The target was a VOC domain-containing protein.

Target sequence: MIEALHHIQIAMPKGQEDIARDFYCGILGFVEVPKPDVLQGRGGVWFEAGQVRLHLGVEDPFVPAKKAHPGFQVASLDKVVRELRAHDLEVSGGDDLPDLKRVYIADPFGNRIELLELL

Starting minibinder sequence: MREEGERFLKEIIEEAERKFKSREDFLEFRGSALRLHARFLRYLKKAESEHTARIPLNVFKMQARLALNR

Predicted starting complex, target first:
Amino acid sequence: MIEALHHIQIAMPKGQEDIARDFYCGILGFVEVPKPDVLQGRGGVWFEAGQVRLHLGVEDPFVPAKKAHPGFQVASLDKVVRELRAHDLEVSGGDDLPDLKRVYIADPFGNRIELLELL
Amino acid sequence: MREEGERFLKEIIEEAERKFKSREDFLEFRGSALRLHARFLRYLKKAESEHTARIPLNVFKMQARLALNR
């Protein structure tokens, strides 16, 4: 039946791909990957980091989800938080779990992103 | 949206001045708030509608409040 997660898609506003690049590539360290030719003209942008495949798809009108979010694993949460703060991005905390510590951030569009470190 | 963002920036800097005991901590916050406001203005310039113009304003307010309460 289901074997693995292939990719995650979150929404973005029409025409704001450069803002997405500044954040996901410039701050979070994703690299942009090309979309297939058949999808050109729909807007949006595709990113990869390690095994993560992240798609930002245009939704018009755009509204950020209030609760739904991806959770991204990082090697060192403290180091990532320091990097985010160097870009004037503060984190909000969630309850830690026995096996991990985590924080929440918002992307430029108000999407919630969870960042977590396995303990 | 510009006017609302400018009003918010003024208000949150005034609040920070009352909250922080250290001038260094206040100036660090003020620097961050000014940079966040500048980021908001850049993103506002790219908004194509009144609805999408609200998004960068809300993100600016949220980030500034998180920084104030750090």

All structures were modeled and all effects on binding estimated from them, with none tested by experiment.

The first design swapped S to R at position 32, in the binder's second helix, and predicted affinity was essentially unchanged. S32 had made a hydrogen bond to target D88, whereas arginine lay against that residue and formed a salt bridge with it. Binder R70 meanwhile lost its packing against target E90, which may have offset any gain. The starting sequence remained the parent, the design on which the next swap was made.

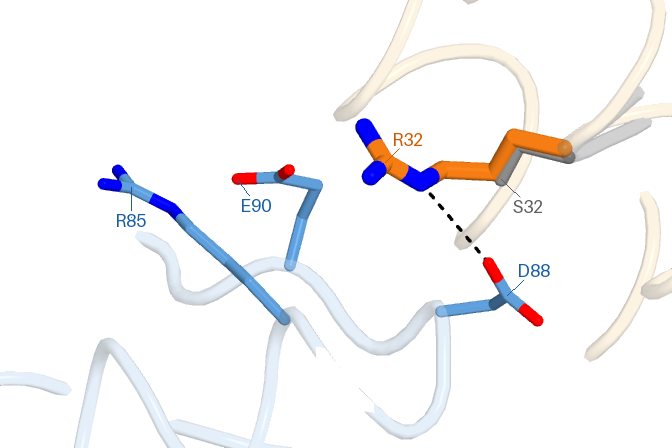
S to R at position 32, with the old side chain in gray, the new one in orange and target R85, D88 and E90 in blue. Here and below, any dashes link polar atoms that lie close in one sampled model; the text counts only contacts that most of the models share.

Swapping K to Y at position 46, in the same helix, was predicted to be very harmful. The lysine had rested against target I19, a contact suited to the hydrocarbon part of its side chain. With tyrosine, the binder could not be placed reliably on the target, perhaps because a rigid ring fitted poorly where a flexible chain had lain.

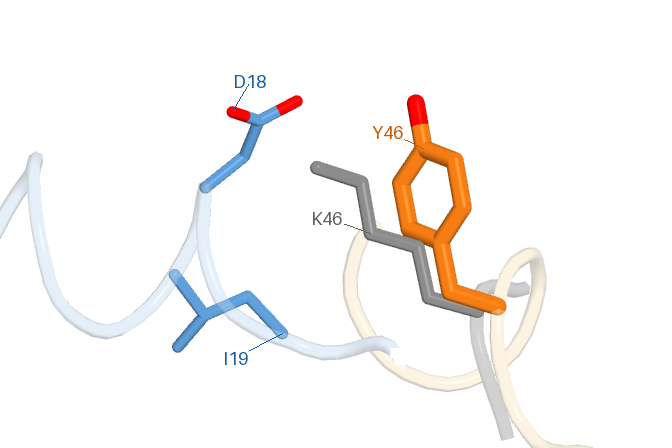
K to Y at position 46, overlaid on the parent's pose beside target D18 and I19.

With L to Q at position 36, also in the second helix, the binder was predicted to bind more tightly. Leucine had pressed against target D88, which glutamine only grazed. Elsewhere, binder R39 gained a hydrogen bond to the backbone of target D88 and contact with L89, and binder L66 reached target S92. Removing a hydrophobic group from beside a carboxylate may have let the neighboring residues settle. This design became the parent.

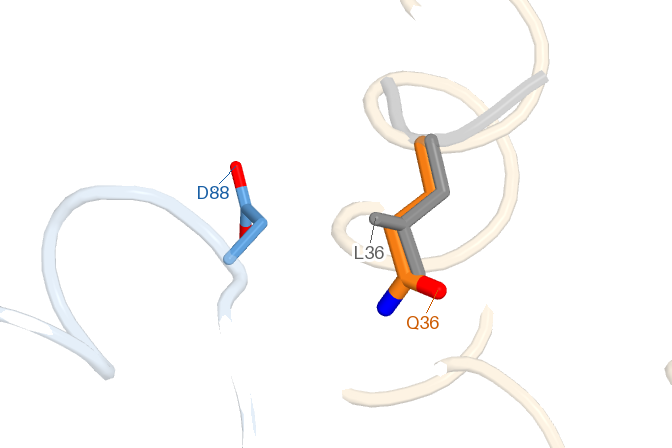
L to Q at position 36, beside target D88.

The swap of S to R at position 32 was then repeated with Q36 present, and predicted affinity was lower. In place of serine's hydrogen bond, arginine formed salt bridges with target D88 and E90 and bonded to the backbone of R85, but came near that residue's positive charge. Binder Q36 gained hydrogen bonds to target E90 and the D88 backbone, while binder Q63 shifted its packing from target L89 to E90. Repulsion or rearrangement may have outweighed the new bonds, and S32 was kept.

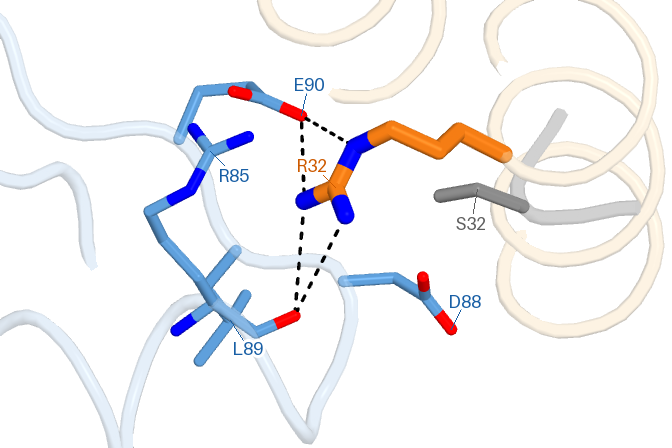
S to R at position 32, among target R85, D88, L89 and E90.

In the third helix, I to T at position 55 gave a design predicted to bind far more weakly. Isoleucine had touched both F62 and F109 of the target, but threonine reached only F109. A smaller, more polar side chain was probably a poor partner for this pair of aromatic rings.

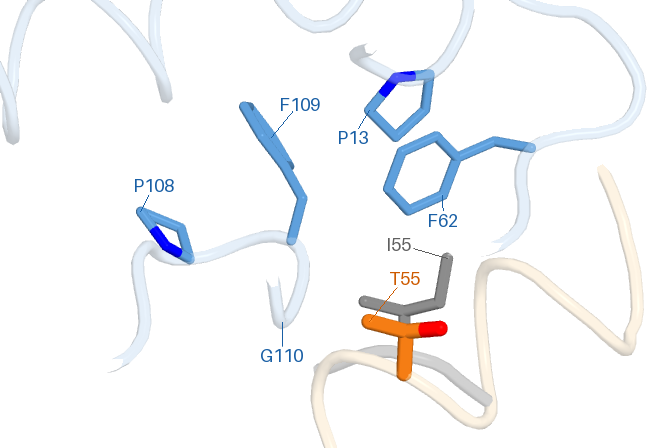
I to T at position 55, with target P13, F62, P108, F109 and G110.

Further along that helix, Q to M at position 63 sharply lowered predicted affinity. Glutamine had lain against target L89 and made a hydrogen bond to the backbone of E90. The methionine design had no dependable modeled arrangement on the target. Methionine offered nonpolar surface but no amide, suggesting that the hydrogen bond mattered.

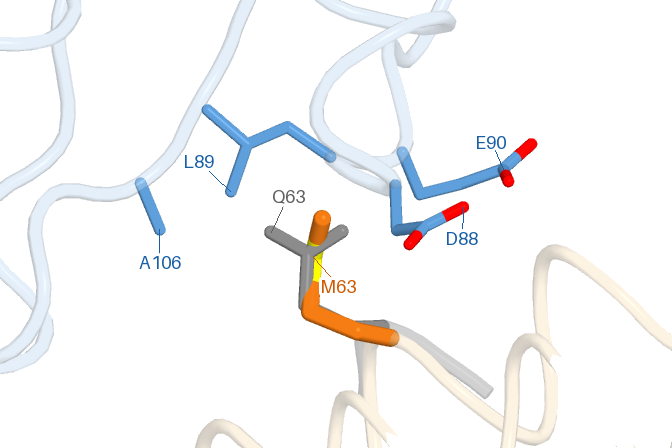
Q to M at position 63, with target D88, L89, E90 and A106.

Swapping H to N at position 51, early in the third helix, was predicted to be helpful. Histidine had made a hydrogen bond to the backbone of target F62, whereas asparagine held no consistent contact with the target, so the contacts did not explain the gain. This design became the parent, carrying Q36 and N51.

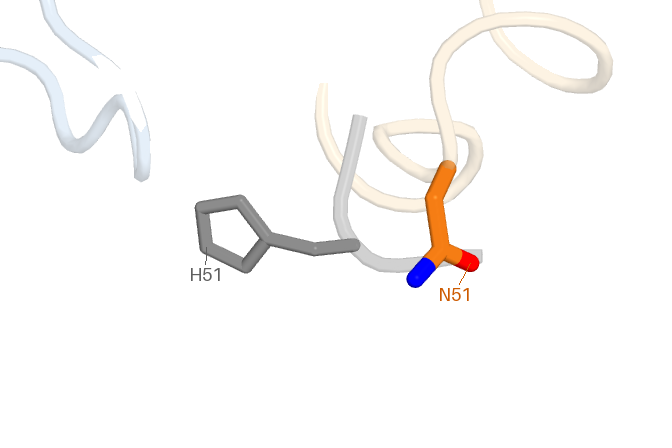
H to N at position 51, with the earlier binder overlaid on the new pose.

Next to it, E to K at position 50 was predicted to be strongly harmful. The glutamate had sat against target K14 and G15, and after the swap the binder's placement was uncertain. Reversing the charge put a lysine near a target lysine, making repulsion a plausible cause.

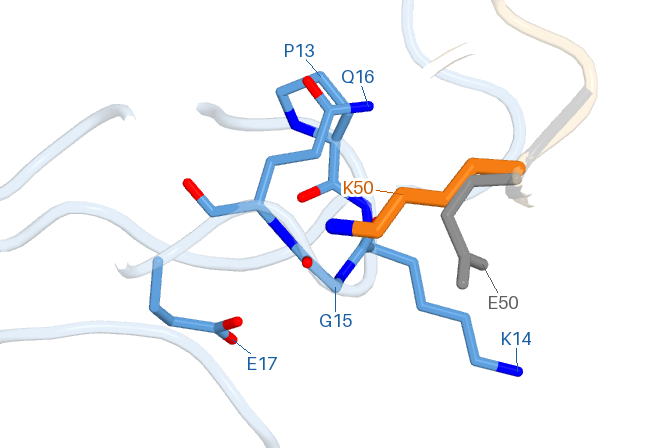
E to K at position 50, overlaid on the parent's pose near target P13, K14, G15, Q16 and E17.

A design with I to V at position 55 had much lower predicted affinity. In the current parent, isoleucine contacted target F62, P64 and F109. Valine kept both aromatic contacts but lost P64. Because valine is nonpolar and shaped much like threonine, the two swaps together suggested that this position depended on isoleucine's reach, and that hydrophobicity alone was insufficient.

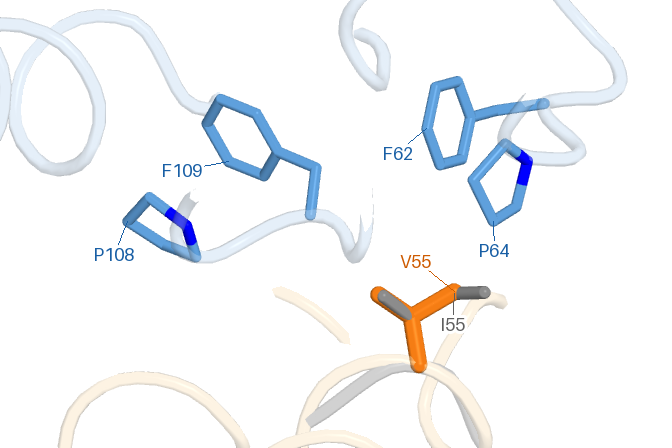
I to V at position 55, with target F62, P64, P108 and F109.

After R to K at position 39, in the second helix, the binder was predicted to bind far more weakly. Arginine had made hydrogen bonds to the backbone of target H87 and D88 while leaning on L89. Lysine preserved the charge, yet no convincing complex emerged. The position probably relied on arginine's flat guanidinium group, which can bridge neighboring carbonyls.

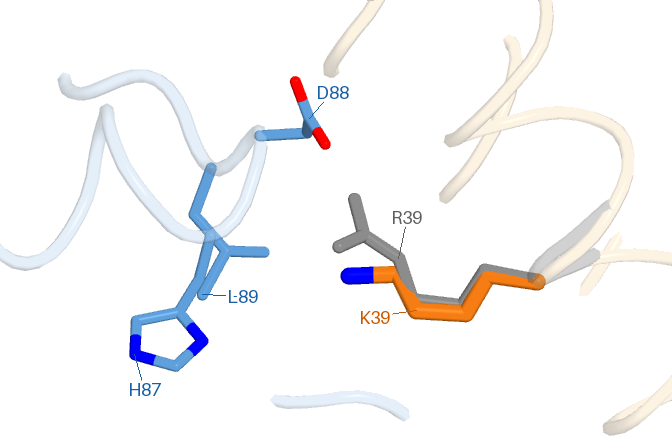
R to K at position 39, overlaid on the parent's pose beside target H87, D88 and L89.

The swap of L to Y at position 66, late in the third helix, was predicted to be very harmful. Leucine had fitted against target E90 and S92, but the tyrosine design could not be positioned with confidence. The larger ring may have crowded this target loop.

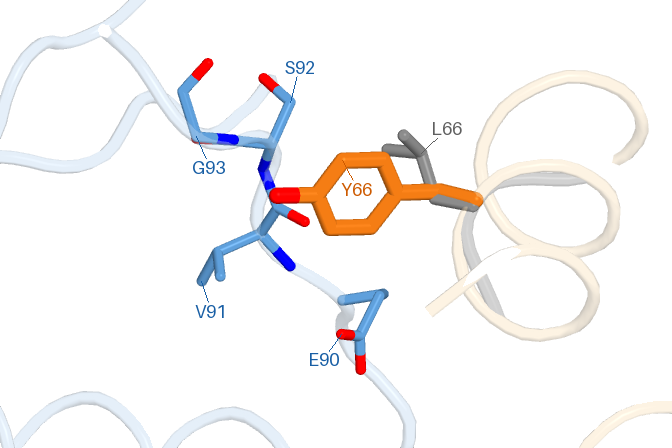
L to Y at position 66, overlaid on the parent's pose along target E90, V91, S92 and G93.

In the loop between the second and third helices, A to Q at position 47 made predicted affinity far lower. Alanine had only brushed target Q16, and glutamine left the binding mode unresolved. So slight a contact explained little, although a longer side chain could have lacked room or disturbed the turn.

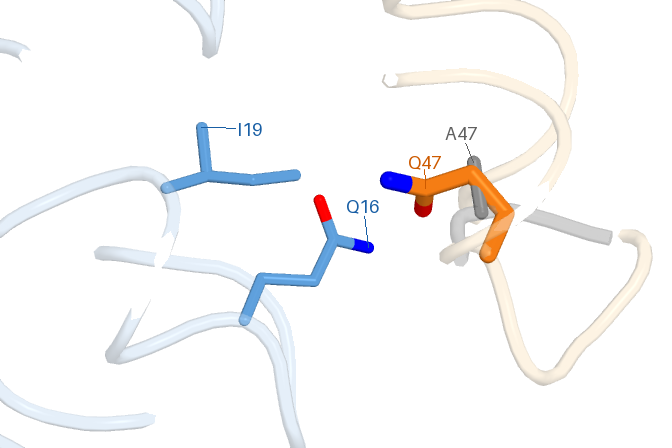
A to Q at position 47, overlaid on the parent's pose near target Q16 and I19.

With Y to R at position 43, in the second helix, the design was predicted to bind much more weakly. Tyrosine had covered target I19 and P108, both nonpolar, and the arginine design found no well-defined position on the target. A flexible, charged side chain was probably a poor substitute for a broad ring on that surface.

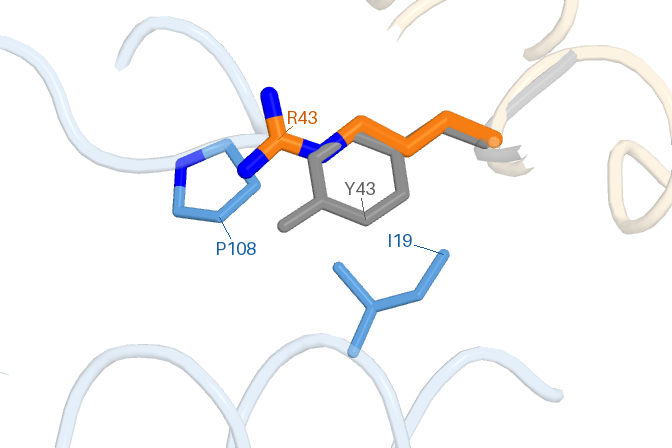
Y to R at position 43, overlaid on the parent's pose beside target I19 and P108.

Swapping A to E at position 67, in the third helix, was predicted to be severely harmful. Alanine had been just within reach of target E90, and with glutamate the modeled complex became unreliable. The new negative charge may have been repelled by E90.

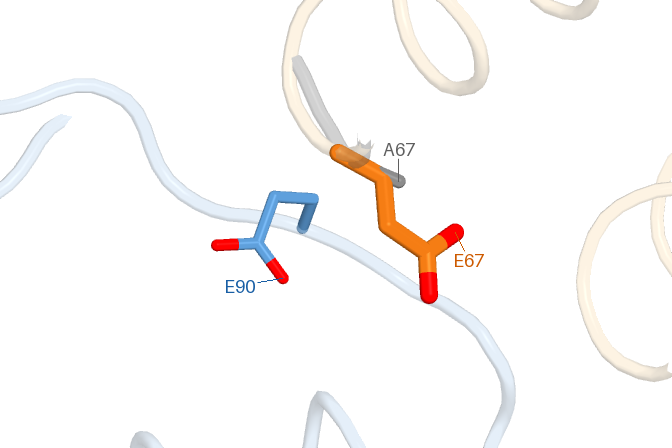
A to E at position 67, overlaid on the parent's pose beside target E90.

For N in place of lysine, the swap K to N at position 46, predicted affinity was far lower. Both side chains lay against target Q16 and I19, so the contacts did not account for the drop. Taken with the tyrosine design, the result suggested that lysine's charge or its long, flexible chain mattered.

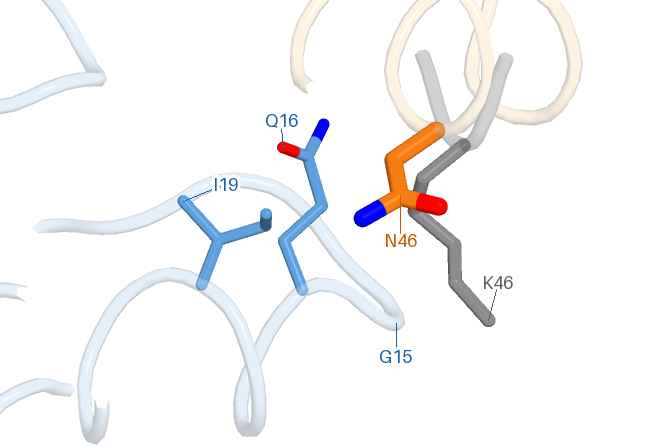
K to N at position 46, with target G15, Q16 and I19.

The design with P to F at position 56, in the third helix, was predicted to bind far more tightly. Proline had made no lasting contact with the target, whereas phenylalanine nestled against its Q16, I19 and F109. In addition, the backbone of binder K46 made a hydrogen bond to target Q16, binder N51 made one to the backbone of target F62, and binder T52 met target P13. The ring probably filled unused, largely hydrophobic space, and losing proline may also have steadied the helix, though one swap could not separate these effects. F56 was kept.

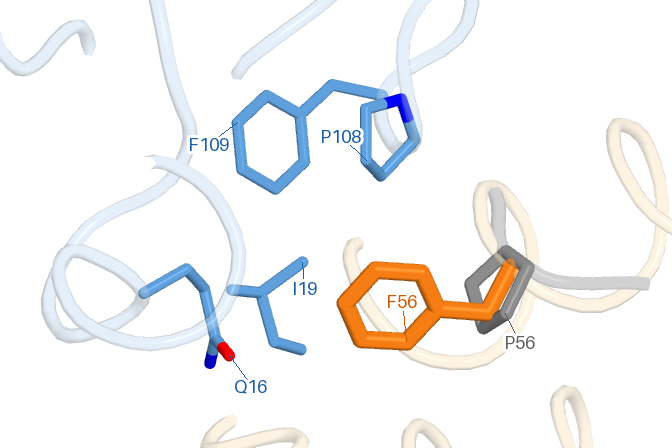
P to F at position 56, with target Q16, I19, P108 and F109.

The best design overall combined L to Q at position 36, H to N at position 51 and P to F at position 56. It was predicted to bind far more tightly than the starting binder, and its interface was modeled with confidence.

Final sequence: MREEGERFLKEIIEEAERKFKSREDFLEFRGSALRQHARFLRYLKKAESENTARIFLNVFKMQARLALNR

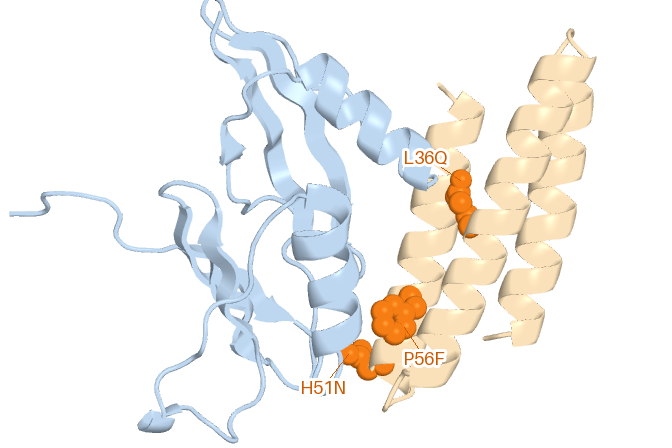
The whole final complex, with the target in pale blue, the binder in pale orange and the side chains changed at positions 36, 51 and 56 as orange spheres.

The predictions favored a binder that covered the target's nonpolar surface at I19, F62, P64, P108 and F109 with well-fitted side chains: aromatic rings at positions 43 and 56 and isoleucine at 55, with V59 also touching target P108. At the edge of this patch they favored lysine at binder position 46, glutamate at 50 and asparagine at 51.

Along the target stretch from R85 to E90, they favored side chains able to bond to the backbone, namely arginine at 39 and glutamine at 63, together with glutamine at 36 and leucine at 66. Serine sufficed at 32, where arginine's extra salt bridges brought no predicted benefit. Binder R35 and R70 paired with target D88 and E90 respectively, although neither was varied.

The predictions argued against shortening the side chain at 55, enlarging those at 47 and 66, replacing the ring at 43 with a charged group, and placing like charges beside target K14 or E90. Even conservative swaps at 39 and 55 were predicted to be very harmful, suggesting that this target required the right shape as well as the right charge or hydrophobicity.